The target is a Panacea domain-containing protein from Bacteroides, possibly just one domain of it. The binding site is a mostly helical surface where aromatic side chains lie among charged ones.

Target sequence: MIVFFASALQGVFETKLNKLLFYSDFLSYKKYGKGISGLQYQAINYGPVPVRYSTIYENLDGLKKEIINLGNGYSGSIITTVEQFEQSLFTVEELEVLQCVLAHFEKSKANEISEMSHAEEAWRQNEKQHSLIDYSYAFDLRQL

The starting design, a 77-residue minibinder: MSLEEQLREAQQNFDRWLRVLRALAEQRIAVRRASKAAGGSPELERIIREIQKDSDGVIKILKAYHDRARALQKALA

Computed backbone of the complex, before any changes:
């Protein structure tokens, strides 16, 4: 999944990647009753993210994390890949979900996706406690 | 029945229907593999479309039980 988005977008902000993974797993759950990656998701201030996403991205072979200075003491992280996406590792159903999510958000900026995720019940019902997000909230998805 | 028992029943029914949705997804995968092995089959592709229609119905049922469980959780809070 990560290689799919990082290669298709020729690099992707970490914050955008977190939302793309969330929407992919939850759309798959809504359509087919299970996610793709097996990741758990947590509501944080910037929206739903994979639990321990930084550790995941830093420990996957073939991923690179580039720190970009955004000014005013802030920085952003871009995730890139040297790996080629292997379609044979996914079912047609999983590929359809990944392609749907990519097409829906491809031109969205990272902050725009984060704002869209704040409208999701998955985030709204779990954001105050920064709780793990029950996958049953996939049936409340507003995007997709 | 108590609200707690009603919540448990709604969650149990959600889990039962979730298993049905997963089974339909597995059936769709199997039929698609058979169609590909046959070099494409219009009959098997029709069956895939019927499985999707059944899945759409199950998704509505799952949403109904999800909504019921959420309402009961709020009532118990």

The binder's first helix lies along target residues Tyr29 to Gly33 and reaches Glu93, while its second covers the target's Ser136, Tyr137, Phe139 and Asp140. All structures and binding outcomes here come from computer models, not measurements. Each step mutates the reference, meaning the best design so far.

## Step 1: Beside the glycine

What does L18Y/R22E/I29Y do? It is computed to be strongly unfavorable, with no reliable binding pose. In the reference, binder Leu18 packs against target Tyr29 and Gly33, and binder Arg22 hydrogen-bonds to the Gly33 backbone. Tyrosine may crowd that spot, and glutamate cannot donate the bond.

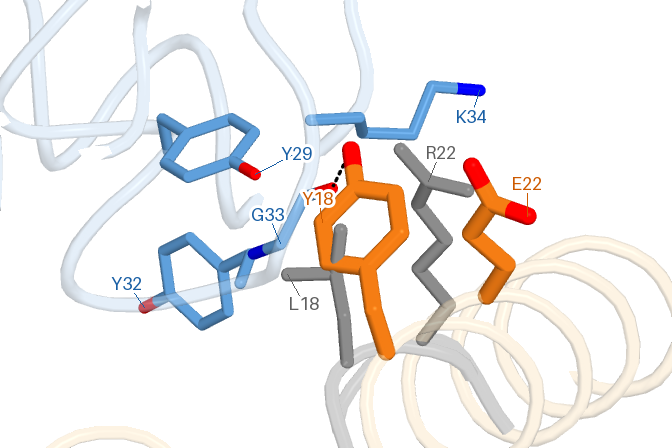
L18Y and R22E near target Tyr29 and Gly33, with old side chains gray, new ones orange and target residues blue. Here and below, any dashes link polar atoms that lie close in one sampled model; the description keeps to bonds found in a majority of the models.

## Step 2: The basic residues

How does R28K/K63F/R70A fare? Predicted binding is greatly reduced, and the pose becomes uncertain. Binder Arg28 pairs with target Glu93 and Glu96, Lys63 with target Asp140, and Arg70 rests on target Tyr137. Removing positive charge near acidic residues may be costly.

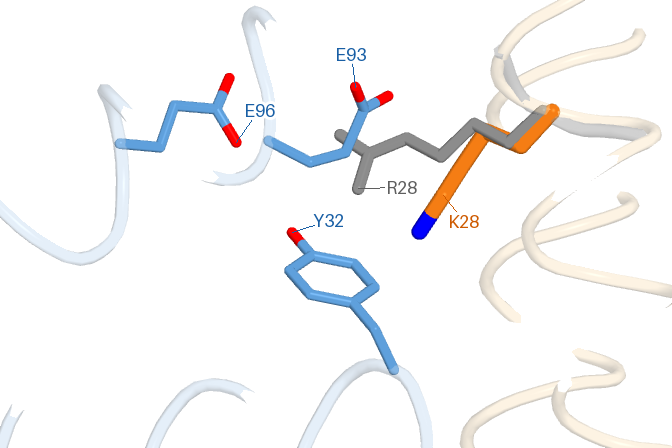
R28K, laid onto the earlier pose, near target Tyr32, Glu93 and Glu96.

## Step 3: Hydrophobic shapes

What about F14L/I29G/I59L? The calculation strongly disfavors it and cannot place the binder with confidence. Binder Phe14 and Ile59 both touch target Phe139 in the reference. Leucines may fit differently there, and glycine tends to weaken a helix.

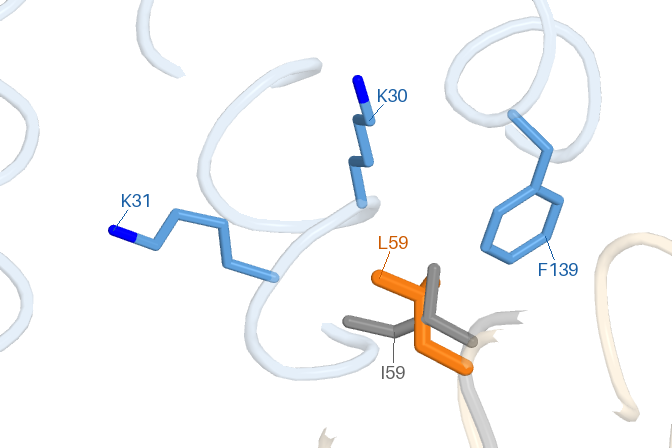
I59L near target Lys30, Lys31 and Phe139.

## Step 4: Moving an arginine

What follows from R22T/R28K/I29R? It is predicted to destabilize the complex. The binder's new Arg29 gains a salt bridge to target Glu93, which isoleucine only grazed. However, binder Thr22 loses the hydrogen bond to target Gly33, and Lys28 loses the bridges to target Glu93 and Glu96. The losses seem to outweigh the gain.

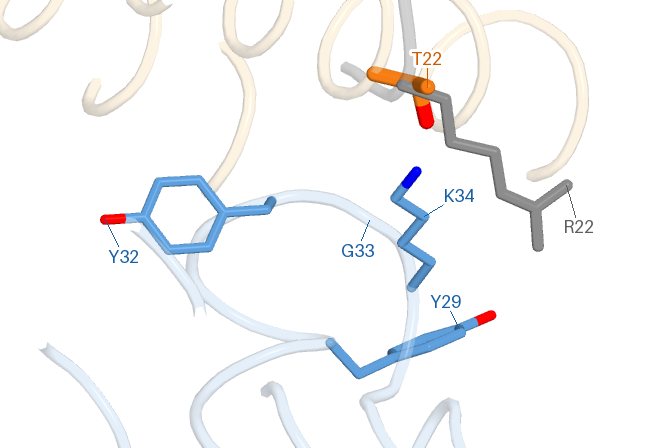
R22T near target Tyr32 and Gly33.

## Step 5: Rings on both helices

How is R28Y/I29N/H66W received? Predicted binding drops sharply, and no dependable pose emerges. Tyrosine cannot form binder Arg28's salt bridges. Binder His66 sits against target Ser136 and Tyr137 and hydrogen-bonds to Asp140, a niche that may be too tight for tryptophan.

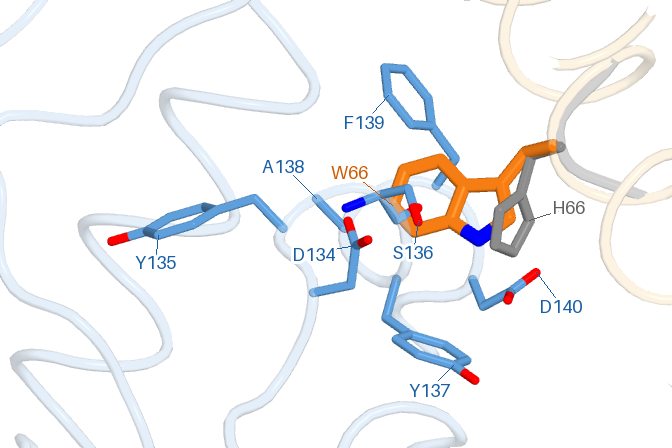
H66W, laid onto the earlier pose, near target Ser136, Tyr137 and Asp140.

## Step 6: Branched side chains

What happens with F14I/L21I/R28Q? It is computed to be very unfavorable, leaving the binder's position unresolved. Binder Leu21 lies against target Lys31, Tyr32 and Gly33, and isoleucine, branching nearer the backbone, may fit poorly. The binder also gives up Phe14's ring and Arg28's charge.

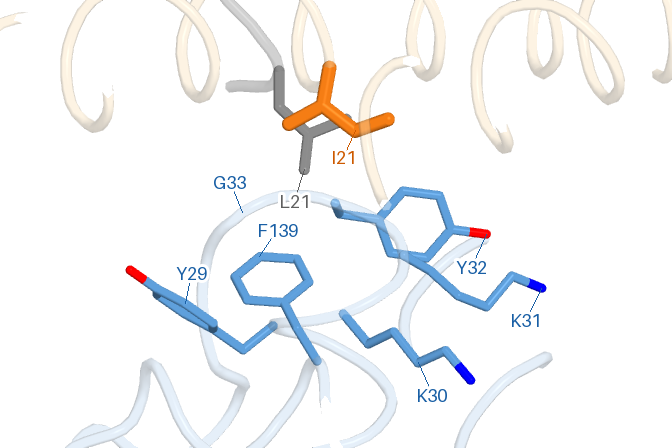
L21I near target Lys31, Tyr32 and Gly33.

## Step 7: Around the target's Phe139

Where does L21Y/I59L/K63L lead? It is disfavored by the calculation. Binder Tyr21 reaches target Phe139 and hydrogen-bonds to the backbone of Lys30 and Lys31, but lacks leucine's packing on Tyr32 and Gly33. Both new leucines still touch target Phe139, though binder Leu63 loses lysine's hydrogen bond to that residue's backbone and its salt bridge to target Asp140. The new bonds apparently do not cover the cost.

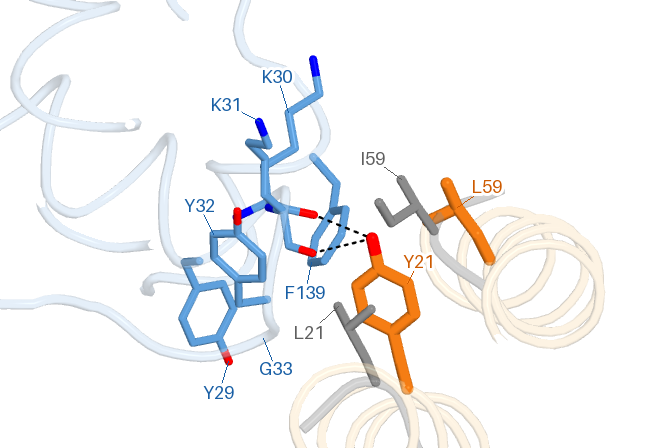
L21Y and I59L near target Lys30, Lys31 and Phe139.

## Step 8: Phenylalanine at 21

What comes of Q12E/L21F/G57A? It is predicted to stabilize the complex and becomes the reference. Binder Phe21 keeps leucine's contacts with target Lys31, Tyr32 and Gly33 and adds Lys30 and Phe139, spanning both stretches of the site. Binder positions 12 and 57 make no lasting target contact, though alanine may steady its helix, so the ring cannot take sole credit.

Nearby, binder Arg28 switches its hydrogen bond from target Tyr32 to the Lys31 backbone and lets go of Glu93. Binder Arg33 now pairs with that glutamate, and Ile29 settles against target Tyr32.

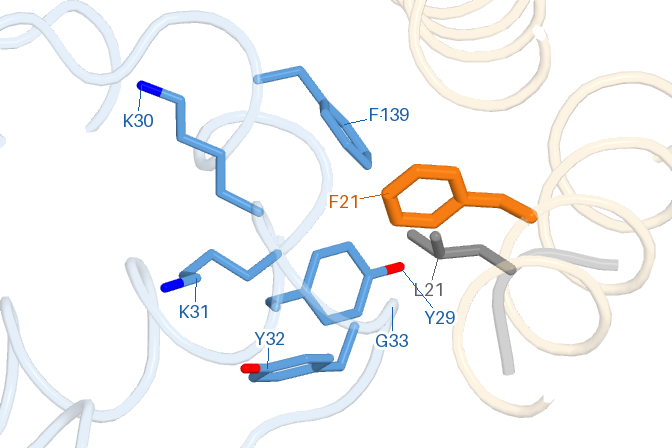
L21F near target Lys30 to Gly33 and Phe139.

## Step 9: Shorter side chains

How does I29L/R32N/L62A compare? Predicted binding is much reduced, without a trustworthy pose. Asparagine cannot keep binder Arg32's salt bridges to target Glu93 and Glu96, and alanine probably falls short of target Phe139, which binder Leu62 covers. Leucine may also alter the packing on target Tyr32.

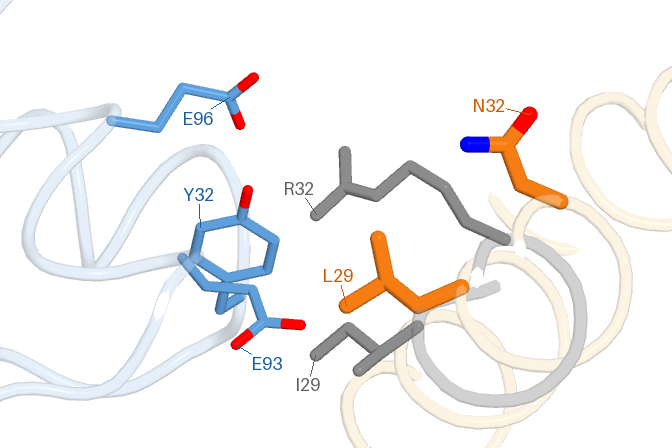
I29L and R32N near target Tyr32, Glu93 and Glu96.

## Step 10: A charge reversal

What is the effect of L18S/L62F/R70E? The calculation heavily disfavors it, and the binding geometry is unclear. In this reference, binder Arg70 pairs with target Glu121 and Asp140, which would likely repel a glutamate. Serine also offers target Tyr29 less surface than binder Leu18 does.

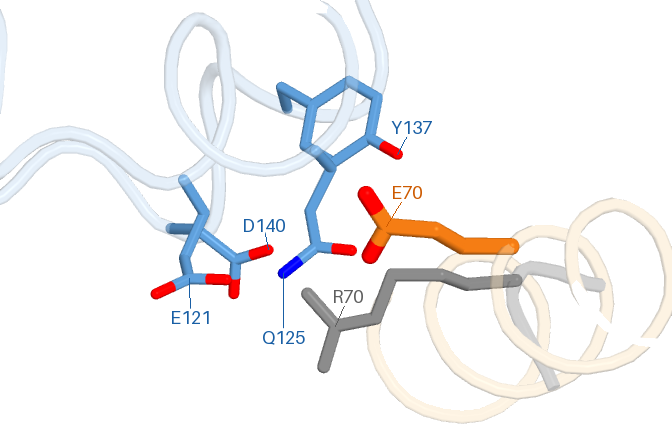
R70E, laid onto the earlier pose, near target Glu121 and Asp140.

## Step 11: Hydroxyl, methyl and guanidinium

What does F21Y/I29A/H66R bring? It is computed to be unfavorable. Binder Tyr21 hydrogen-bonds to the target's Lys30 backbone but no longer packs against Lys30 or Lys31, and Ala29 loses touch with target Tyr32. Binder Arg66 forms a salt bridge with target Asp140, yet lacks histidine's packing on Tyr137. As in step 7, lost packing may outweigh tyrosine's hydrogen bonding.

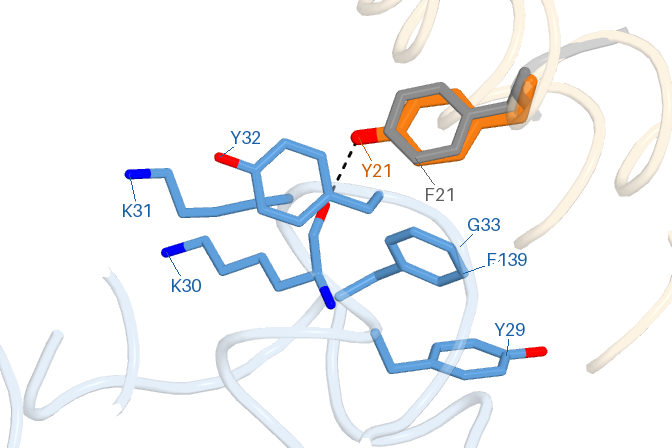
F21Y near target Lys30, Lys31 and Tyr32.

## Step 12: Neutral replacements

How does R28L/R70Q/K74Q turn out? It is predicted to destabilize the complex severely, and the model finds no convincing arrangement. Leucine cannot make binder Arg28's hydrogen bond to the target's Lys31 backbone. The glutamines remove Arg70's salt bridges and may not preserve binder Lys74's hydrogen bond to target Gln125.

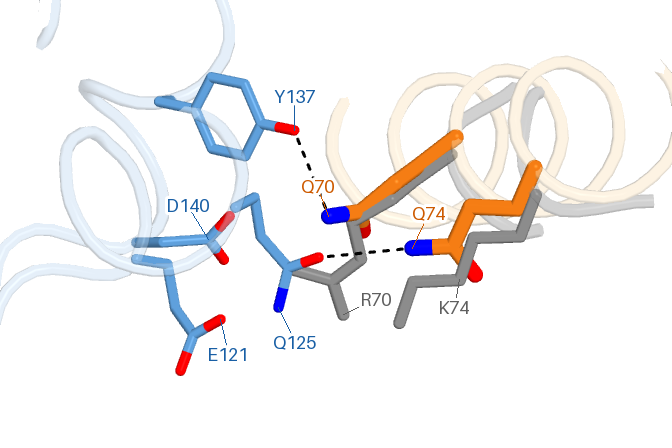
R70Q and K74Q near target Glu121, Gln125 and Asp140.

## Step 13: Exchanging polar and nonpolar

And L18H/I29Q/R32I? Predicted binding falls steeply, with the pose left in doubt. Polar groups replace binder Leu18 and Ile29, which lie against target Tyr29 and Tyr32 respectively, while a hydrocarbon replaces Arg32 opposite the target's glutamates. Each could be a mismatch.

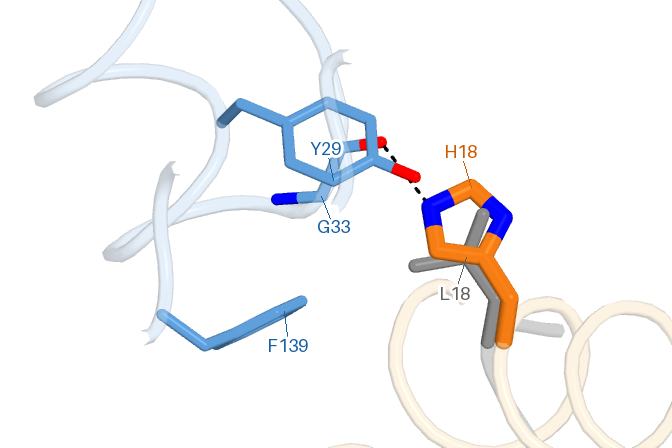
L18H near target Tyr29 and Gly33.

## Step 14: Revisiting position 66

What does V31A/H66R/A69S change? It is favored by the calculation and becomes the reference. Binder Arg66 retains histidine's packing on target Ser136 and Tyr137, hydrogen-bonds to the Ser136 backbone and turns the Asp140 hydrogen bond into a salt bridge. Binder Lys63 also pairs with target Asp140, and Asp67 no longer brings a like charge close to it. Binder Arg70 trades its bridge to target Glu121 for hydrogen bonds to Tyr137 and the Gln125 backbone.

Binder positions 31 and 69 have no persistent target contact but could act indirectly. Since H66R also appeared in step 11, its companions evidently matter.

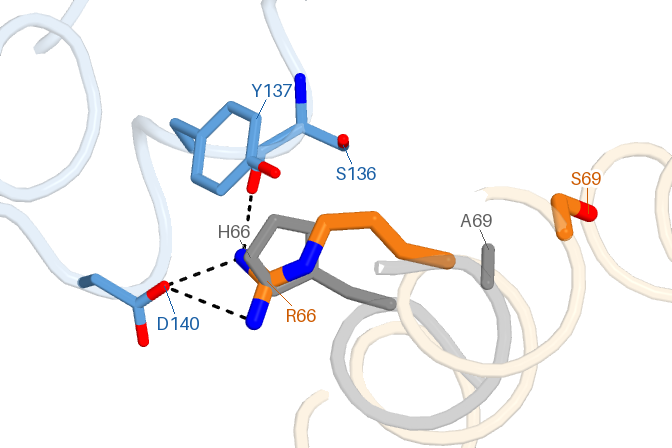
H66R and A69S near target Ser136, Tyr137 and Asp140.

## Step 15: Tryptophan at 21

What results from F21W/R66S/R70H? It is computed to be highly unfavorable, and no clear pose is found. Tryptophan may overfill the space binder Phe21 occupies. Serine and histidine probably cannot reproduce the arginines' long reach to target Asp140 and Gln125.

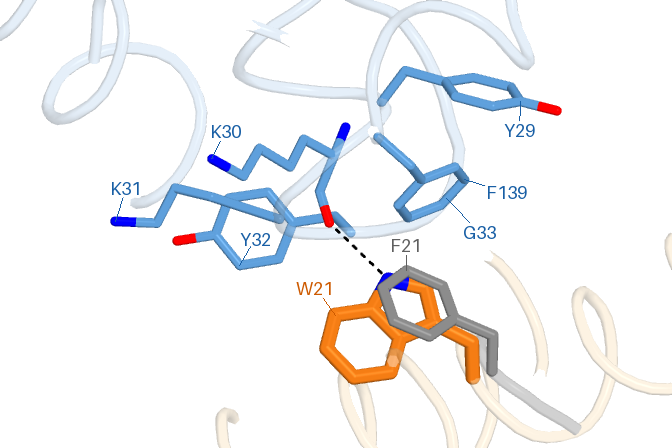
F21W near target Lys30 to Gly33 and Phe139.

## Step 16: Along the aromatic patch

How does F14M/L62R/R70I perform? Predicted binding is greatly reduced. Binder Met14 loses phenylalanine's contact with target Ser136, and Ile70 loses arginine's hold on target Gln125 and Tyr137. Binder Arg62 hydrogen-bonds to target Ser136 but abandons leucine's packing on Phe139. Binder Lys63 also stops packing on that ring, so the patch seems to loosen as a whole.

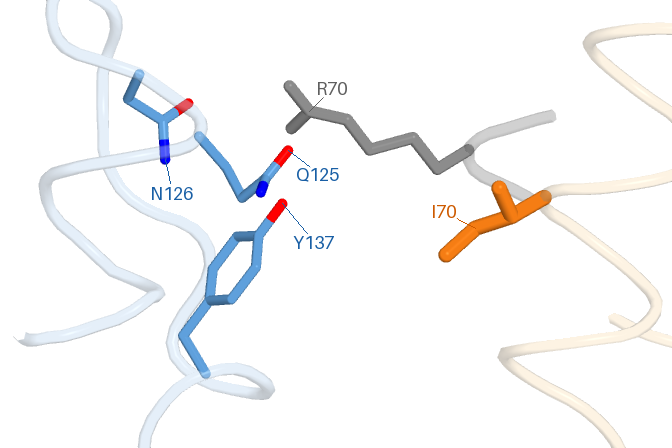
R70I near target Gln125, Asn126 and Tyr137.

## What the target wants

The best design comes from step 14 and carries Q12E/L21F/V31A/G57A/H66R/A69S. Its modeled interface is confident, and its predicted binding is far better than the start's.

Final sequence: MSLEEQLREAQENFDRWLRVFRALAEQRIAARRASKAAGGSPELERIIREIQKDSDAVIKILKAYRDRSRALQKALA

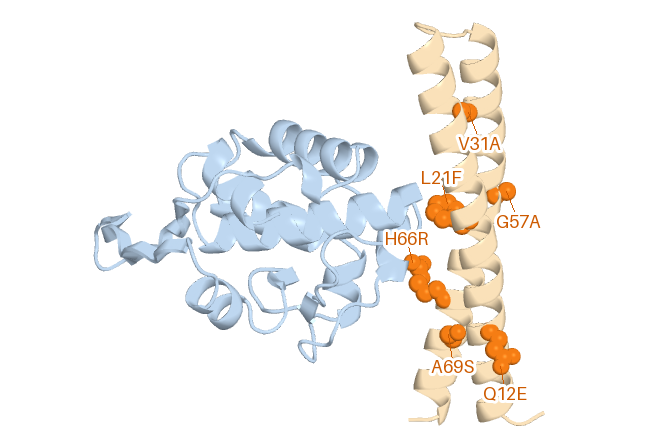
The final complex, with the target pale blue, the binder pale orange and side chains that differ from the start as orange spheres.

Mutations always came in groups, so preferences at single positions are inferences. The predictions favor a hydrophobic center, with binder Phe21 spanning the target's Lys30 to Gly33 stretch and Phe139, and binder Ile59 and Leu62 also covering that ring. Binder Phe14, Leu18 and Ile29 extend the packing to target Ser136, Tyr29 and Tyr32, respectively.

Around this center, they favor long, positive side chains. Binder Arg22 and Arg28 bond to the target backbone, and Arg33 meets target Glu93. Binder Lys63 and Arg66 pair with target Asp140, while Arg70 holds target Gln125 and Tyr137.

The calculations disfavor designs that put tyrosine, tryptophan or isoleucine at binder position 21, replace Leu18 or Leu62, or remove the arginine at 22, 28, 32 or 70. Avoid acidic side chains facing the target's carboxylates, and be wary of a new hydrogen bond that comes at the expense of packing.